# Mutating a helical minibinder against a secreted Mycobacterium protein

The starting design was a 76-residue minibinder that rested mainly its first and third helices against a secreted protein from Mycobacterium.

Target sequence: MRSVRTLTTATLVAATAFGGLGAAATAGATTKEEVAVNGTFRATSIGDWAQRNDQYFEEPTVVQTWTISSTCDTFQECHGTVTSDLGWTAPLYMSDGQMWKVKHEVPNWERCEDGTAFTGQQTFYFYPVNEYGGYQLGSSTFAGKDKTVGPSGACGQNQWLDIAMPLRLDKLS

Starting design: DEERRRELRKKRFEAFRELEKKIDDPEELLEAMRKLAEKFKEETDDEEEKRFLSTVVALRRLKYEGYFAELRRRRR

Here is the predicted structure of the unmutated complex.
């Protein structure tokens, strides 16, 4: 009767080998693979809540489909590319552990009264959020800002045009 | 009907601005904004408007990202 109970320990070795993989990945440690952003997203710049130079000013809402590919060197440093169905491609990066940025130029962004157009410098800022707008790693939803800035002196004005809109990303696939 | 929605959004935007003027502590402000946004969500059945309200809270948090980044560094 005493020797039969020792055979059960050999079986436990196999079970622990398979179980350790999942537990380590979810034990609250942040890995660079968990931080990376990849897939197709619906990007909405919410014009109904927009501002010009920090004053409420309604803008048209812009909806894009983004294809995002990224890799992370660490959980705090990631690089990638965004391709928009509006025809632009730009670098994507995160270097502070949470906030992603995409910067690109927008040719003929706005026009003066005389019809002259000028280029905008557009930056998207976003991070993963829960349903309350708080930071949530692993979420399929991101929120942040779409900010575009024109050059100083455009249209004869010293202060540059600054248009900011809330930004939302929803993962499609 | 669209003009009424626009005026409501403007009033709500200004309500969030008033909280920012009165509350100096970033964590206290964002909690107050979260509660106000939840109250506004109860006033509508429009799921898209509810999502917009959550996005407005997230946008305001970006203003204080330096503060939160410093808190994360201290907790490491």
């Amino acid at each position: 009767m005493r020797s039969v109970r020792t055979l059960t320990t050999a079986t436990l070795v196999a079970a622990t080998a398979f179980g350790g993989l999942g537990a380590a990945a979810t034990a609250g440690a942040t890995t660079k693979e968990e931080v990376a952003v990849n897939g197709t997203f619906r990007a909405t710049s919410i014009g109904d809540w927009a501002q010009r130079n920090d004053q409420y000013f309604e803008e048209p809402t812009v909806v894009q489909t983004w294809t995002i590919s990224s890799t992370c060197d660490t959980f705090q440093e990631c690089h990638g590319t965004v391709t928009s169905d509006l025809g632009w491609t730009a670098p994507l990066y995160m270097s502070d552990g949470q906030m992603w940025k995409v910067k690109h130029e927008v040719p003929n962004w706005e026009r003066c009264e005389d019809g002259t157009a000028f280029t905008g410098q557009q930056t998207f800022y976003f991070y993963p959020v829960n349903e309350y707008g708080g930071y949530q790693l692993g979420s399929s939803t991101f929120a942040g800002k779409d900010k575009t800035v024109g050059p100083s002196g455009a249209c004869g004005q010293n202060q540059w045009l600054d248009i900011a809109m809330p930004l939302r990303l929803d993962k499609l696939s | 009907d669209e003009e009424r929605r626009r005026e409501l959004r403007k009033k709500r935007f200004e309500a969030f601005r008033e909280l920012e003027k009165k509350i100096d502590d970033p964590e206290e402000l964002l909690e107050a904004m979260r509660k106000l946004a939840e109250k506004f969500k109860e006033e509508t059945d429009d799921e898209e408007e509810k999502r917009f309200l959550s996005t407005v809270v997230a946008l305001r948090r970006l203003k204080y990202e330096g503060y939160f980044a410093e808190l994360r560094r201290r907790r490491r």

Helix 1 lay along the target loop bearing Trp49 and Tyr56, while helix 3 crossed the strands carrying Tyr127, Pro166 and Arg168. All structures and binding outcomes here came from computed models of the complex, with nothing measured. Each mutant was built on and compared with the parent sequence, meaning the best design up to that point.

## 1. p.Lys10Trp

Binder Lys10, in helix 1, rested against target Tyr56. Tryptophan there was predicted to be damaging. The mutant could not be placed reliably on the target, so a poor fit of the bulky ring was only a possible explanation.

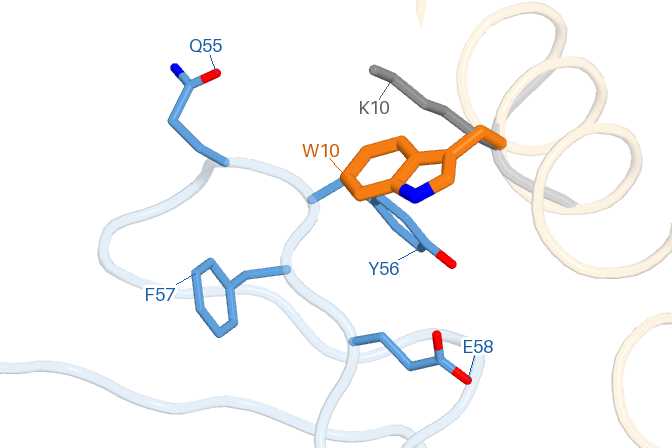
The p.Lys10Trp mutant is overlaid on the parent pose, with the old side chain gray, the new one orange and target residues, including Tyr56 and Glu58, blue. In every panel, a dashed line is a polar contact in that particular model; the discussion ignores those that don't recur across predictions.

## 2. p.Ala58Leu

In helix 3, binder Ala58 touched target Gly133 and hydrogen-bonded through its backbone to Tyr127. The prediction for leucine was damaging. No dependable binding arrangement emerged, perhaps because a helix lying this close to the target had little room for a larger side chain.

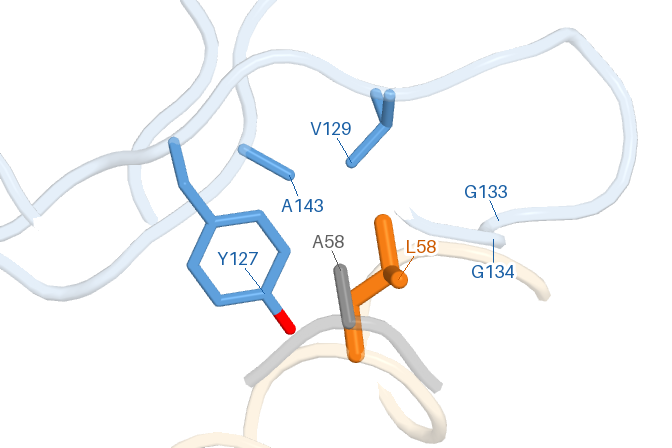
The p.Ala58Leu site is shown with target Tyr127, Gly133 and Ala143.

## 3. p.Phe52Asn

Binder Phe52, also in helix 3, leaned on target Ile46 and Trp49. Asparagine was predicted to be strongly advantageous, and this mutant became the parent sequence.

Asn52 kept the Ile46 contact and hydrogen-bonded to target Arg168. Binder Glu48 gained a salt bridge to that arginine, and binder Phe16 met Trp49 as Arg9 left it. A small polar group probably suited the edge of Arg168 better than a phenyl ring.

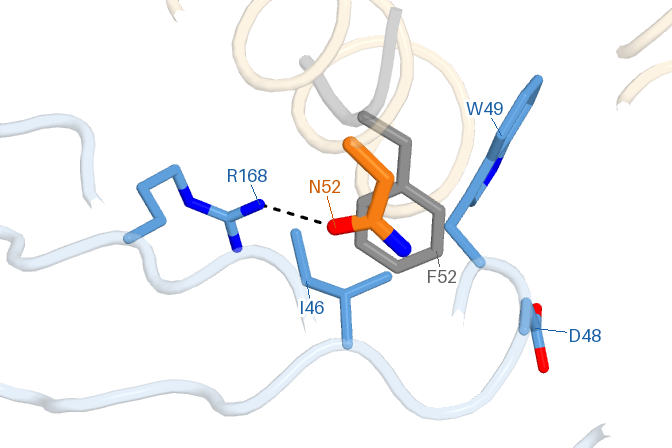
Target Ile46, Trp49 and Arg168 surround p.Phe52Asn.

## 4. p.Arg17Gln

From helix 1, binder Arg17 hydrogen-bonded to target Gln51 and the backbone of Asp54. Glutamine was predicted to be tolerated, leaving the parent sequence unchanged. Gln17 made no lasting contact, which suggested that those bonds added little, as often happens where water can replace them.

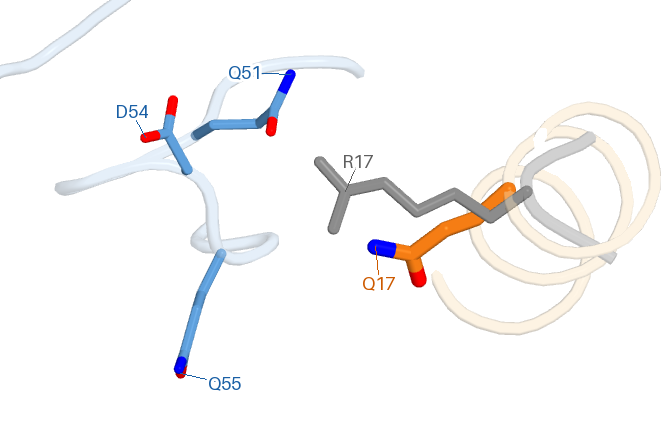
The p.Arg17Gln site appears beside target Gln51 and Asp54.

## 5. p.Arg17Glu

This mutation reversed the charge of the same arginine, the partner of target Gln51 and Asp54. It too was tolerated in the prediction and was not kept. Glu17 found no stable partner, the binder shifted, and its Phe68 reached target Met99. Positive charge seemed dispensable at position 17.

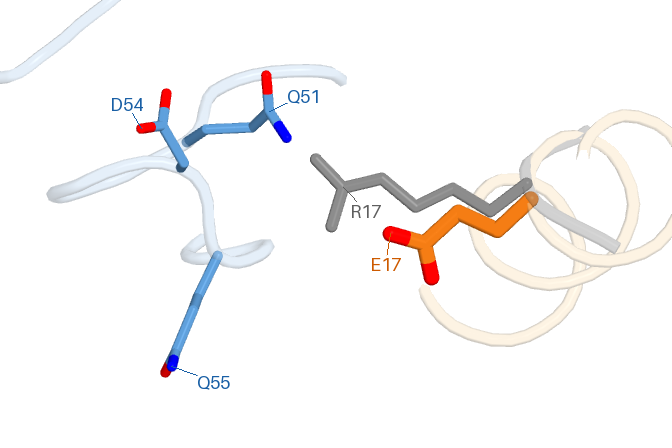
Target Gln51, Asp54 and Gln55 are drawn near p.Arg17Glu.

## 6. p.Lys10Arg

Binder Lys10, lying against target Tyr56, was exchanged for arginine. The predicted effect was neutral, so the parent sequence stood. Arg10 kept the tyrosine contact, presumably because either long, flexible side chain could lie along the ring.

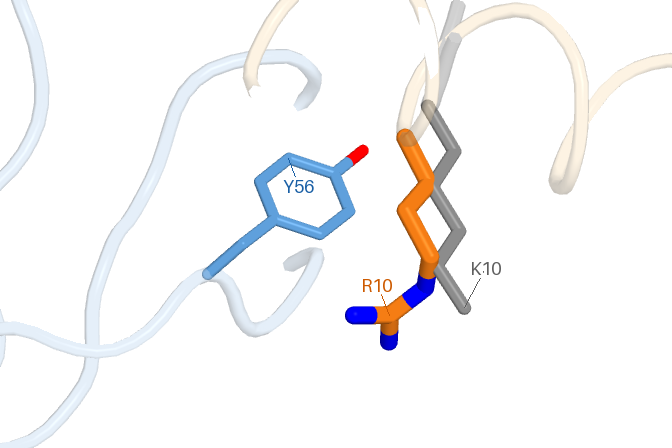
The p.Lys10Arg site is shown with target Tyr56.

## 7. p.Glu65Val

Binder Glu65, in helix 4, had started out touching target Met99 near Asp96, but had no consistent contact in the parent sequence. Valine was predicted to be advantageous and was carried forward.

Val65 settled against Met99. Binder Arg9 gained contacts with target Trp49 and Tyr56, and binder Glu38 with Tyr132, while Arg17 lost its bond to Gln51. A nonpolar side chain likely suited methionine better, and it avoided placing negative charge near Asp96.

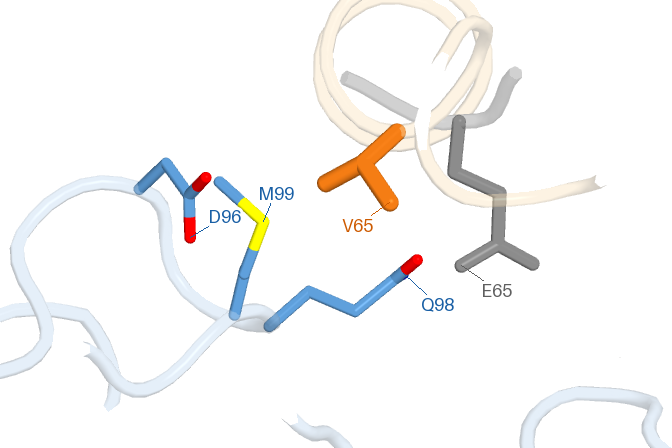
The old binder is overlaid on the new pose to show p.Glu65Val with target Asp96, Gln98 and Met99.

## 8. p.Ser54Asn

Binder Ser54, in helix 3, hydrogen-bonded to the backbone of target Glu131 and touched Tyr132. Modelling marked asparagine as damaging. The backbone bond survived, but both position 54 and binder Arg34 lost Tyr132, and binder Arg9 lost Trp49 and Tyr56. The larger amide may have kept the helix from sitting snugly.

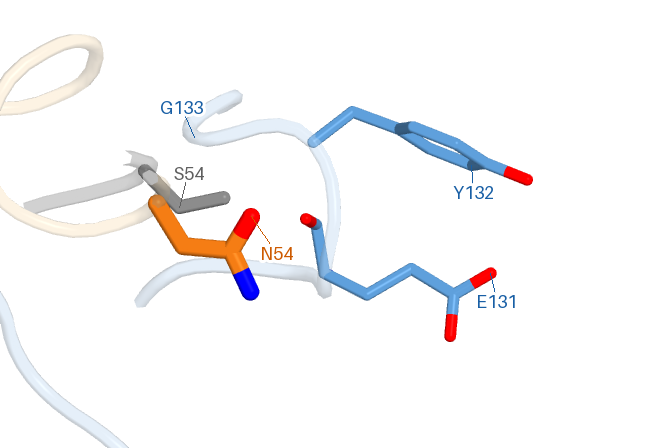
Target Glu131, Tyr132 and Gly133 frame p.Ser54Asn.

## 9. p.Arg76Gln

Arg76, at the binder's C-terminus, had no persistent target contact. Glutamine was predicted to be tolerated but was not adopted. It also stayed unengaged, consistent with a tail that contributed little.

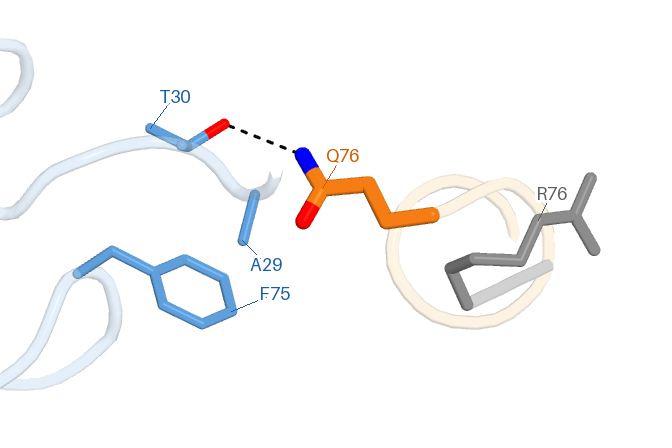
The p.Arg76Gln site appears with target Ala29, Thr30 and Phe75.

## 10. p.Glu49Val + p.Arg51Glu + p.Ser54Trp + p.Val57Phe

Four residues of binder helix 3 changed together. Glu49 had touched and hydrogen-bonded to target Trp49, Arg51 had lain against the like-charged Arg168, Ser54 had engaged Glu131 and Tyr132, and Val57 had grazed Tyr132. The combination was predicted to be damaging.

Glu51 formed a salt bridge with target Arg168, and Trp54 kept the Glu131 bond while reaching Val129, Thr141 and Arg168. However, Val49 lost Trp49, Phe57 still only skimmed Tyr132, and the binder shifted, losing contacts from its Arg6 and Arg9. These losses may have outweighed the gains, though no single mutation could be blamed.

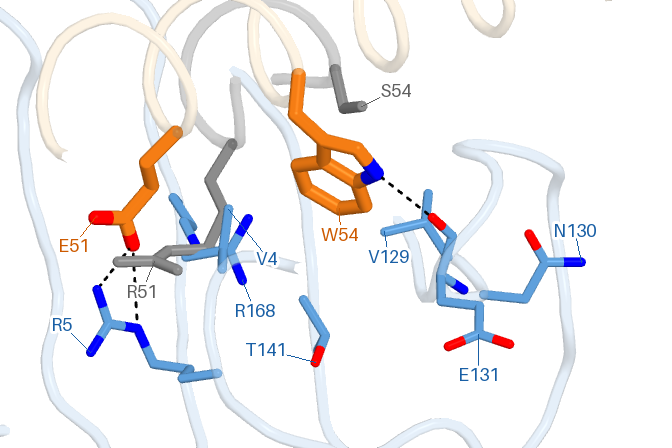
The p.Arg51Glu + p.Ser54Trp sites are shown with target Val129, Glu131, Thr141 and Arg168.

## 11. p.Ala58Val

Binder Ala58 now touched target Gly133 and Ala143, with its backbone still bonded to Tyr127. Valine was predicted to be damaging. It touched those same residues but lost the hydrogen bond, and binder Lys41, Ser54 and Thr55 also lost contacts. Together with the leucine result, this pointed to a space too tight for much more than a methyl group.

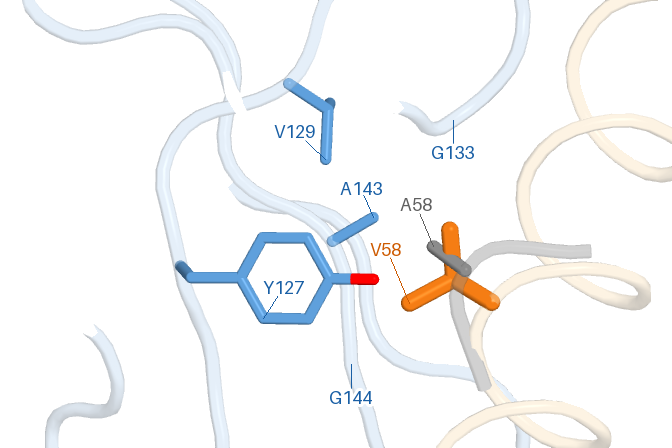
Target Tyr127, Gly133 and Ala143 surround p.Ala58Val.

## 12. p.Arg61Lys

At the end of helix 3, binder Arg61 hydrogen-bonded to target Gln98 and lay on Tyr127. Lysine was predicted to be severely damaging, despite preserving the charge. Lys61 only brushed target Tyr127, Gly133 and Gly134, while binder Arg9 and Arg34 lost aromatic partners. A wider loosening may have contributed, but the local contacts did not explain so large an effect.

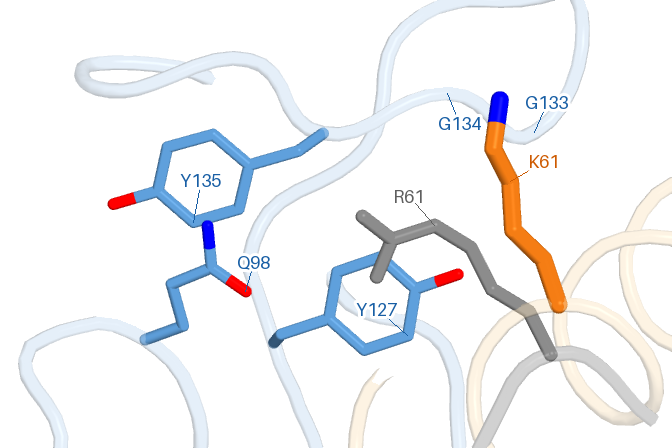
The p.Arg61Lys site appears with target Gln98, Tyr127, Gly133 and Gly134.

## 13. p.Thr55Val

Binder Thr55, midway along helix 3, nestled among target Ile46, Pro166, Leu167 and Arg168, hydrogen-bonding to the last. Valine came out as damaging in the prediction. It touched Ile46, Ala143 and Arg168 without the bond, and the binder shifted and lost helix 1 contacts. Because valine resembles threonine in shape, the missing hydroxyl was the likely cause.

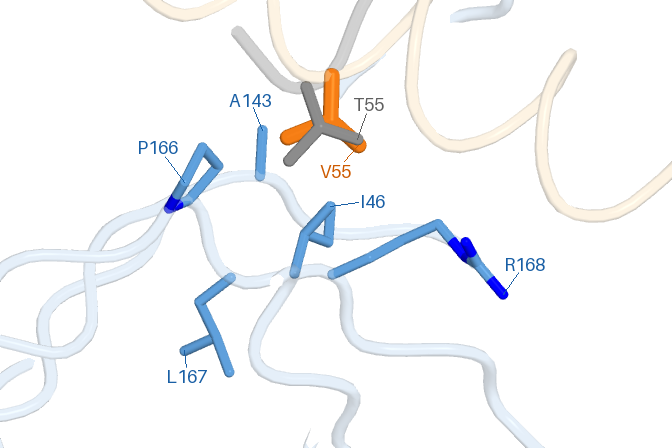
Target Ile46, Ala143, Pro166 and Arg168 are drawn around p.Thr55Val.

## 14. p.Leu59Ala

One turn further along, binder Leu59 contacted target Lys145 and Pro166. Trimming it to alanine was predicted to be tolerated, and the parent sequence stayed as it was. Ala59 retained only Pro166, so the reach to Lys145 appeared unnecessary.

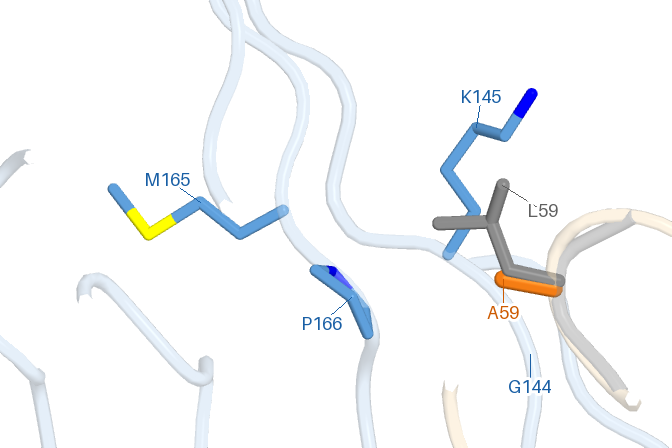
The p.Leu59Ala site is shown beside target Lys145 and Pro166.

## 15. p.Arg17Glu + p.Arg34Gln + p.Leu59Ala + p.Arg61Leu

Before these mutations, binder Arg17 bonded to the backbone of target Asp54, and Arg34, in helix 2, touched target Tyr132. Binder Leu59 met Lys145 and Pro166, and Arg61 engaged Gln98 and Tyr127. The set was predicted to be advantageous and became the parent sequence.

Gln34 kept Tyr132 and added a hydrogen bond to its backbone. Ala59 held Pro166, while Glu17 and Leu61 merely grazed Asp54 and Tyr127, respectively. Binder Lys41 and Leu62 lost contacts, but in helix 4, Val65 reached target Tyr127, and Phe68 and Ala69 reached Tyr135.

That closer fit may have offset the loss of Arg61. The mutations at 17 and 59 had been neutral alone and the other two were never isolated, so the credit belonged to the set.

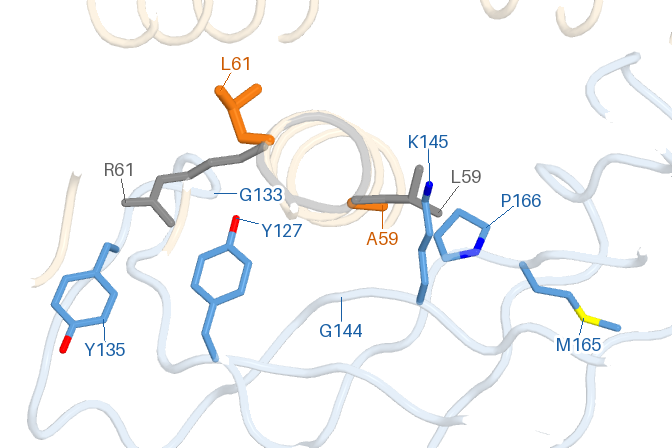
The p.Leu59Ala + p.Arg61Leu sites appear with target Tyr127, Tyr135, Lys145 and Pro166.

## 16. p.Arg9Asp

Binder Arg9, in helix 1, lay against target Asp48, Trp49 and Tyr56. Aspartate was predicted to be tolerated and was not retained. Asp9 sat near the like-charged Asp48, and binder Glu49 lost Trp49. Binder Arg5, however, formed salt bridges with target Asp48 and Glu58, which may have compensated.

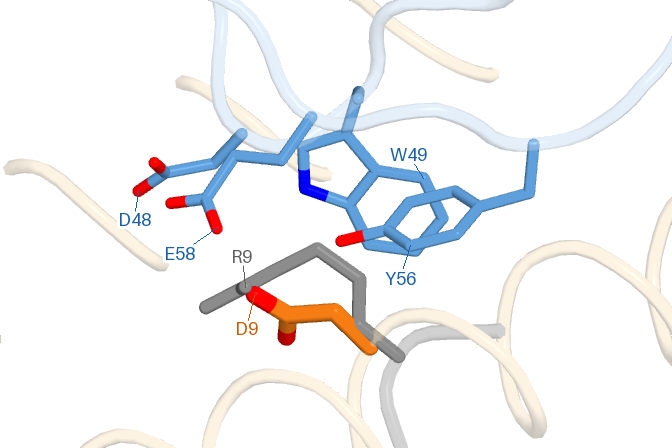
Target Asp48, Trp49, Tyr56 and Glu58 are shown with p.Arg9Asp.

## The best design and what the target wants

Mutant 15 was the best overall, predicted to be strongly advantageous relative to the start. It carried p.Arg17Glu + p.Arg34Gln + p.Phe52Asn + p.Leu59Ala + p.Arg61Leu + p.Glu65Val.

Final design: DEERRRELRKKRFEAFEELEKKIDDPEELLEAMQKLAEKFKEETDDEEEKRNLSTVVAARLLKYVGYFAELRRRRR

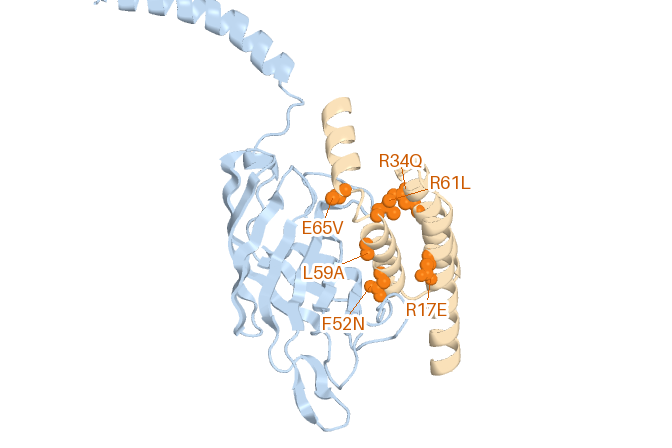
The whole final complex is shown with the target pale blue, the binder pale orange and side chains that differ from the start as orange spheres.

The predictions favored compact side chains on binder helix 3: Asn52 and Thr55 as polar partners for target Arg168, Ser54 against the Glu131 backbone, and Ala58 close to Tyr127. Around these, they favored nonpolar contact, notably Val65 on target Met99. Binder Phe13, Phe16, Leu53 and Val56 covered target Trp49, Leu62 lay on Tyr125 and Tyr127, and Phe68 met Tyr135, although none of these was mutated.

Binder positions 9, 17, 59 and 76 accepted the changes tried, and position 10 took lysine or arginine. Position 61 was less simple, since lysine alone was severely damaging while leucine appeared in an advantageous set alongside Gln34. The predictions argued against tryptophan at 10, phenylalanine at 52, extra bulk at 54 or 58, removing the hydroxyl at 55, and glutamate at 65.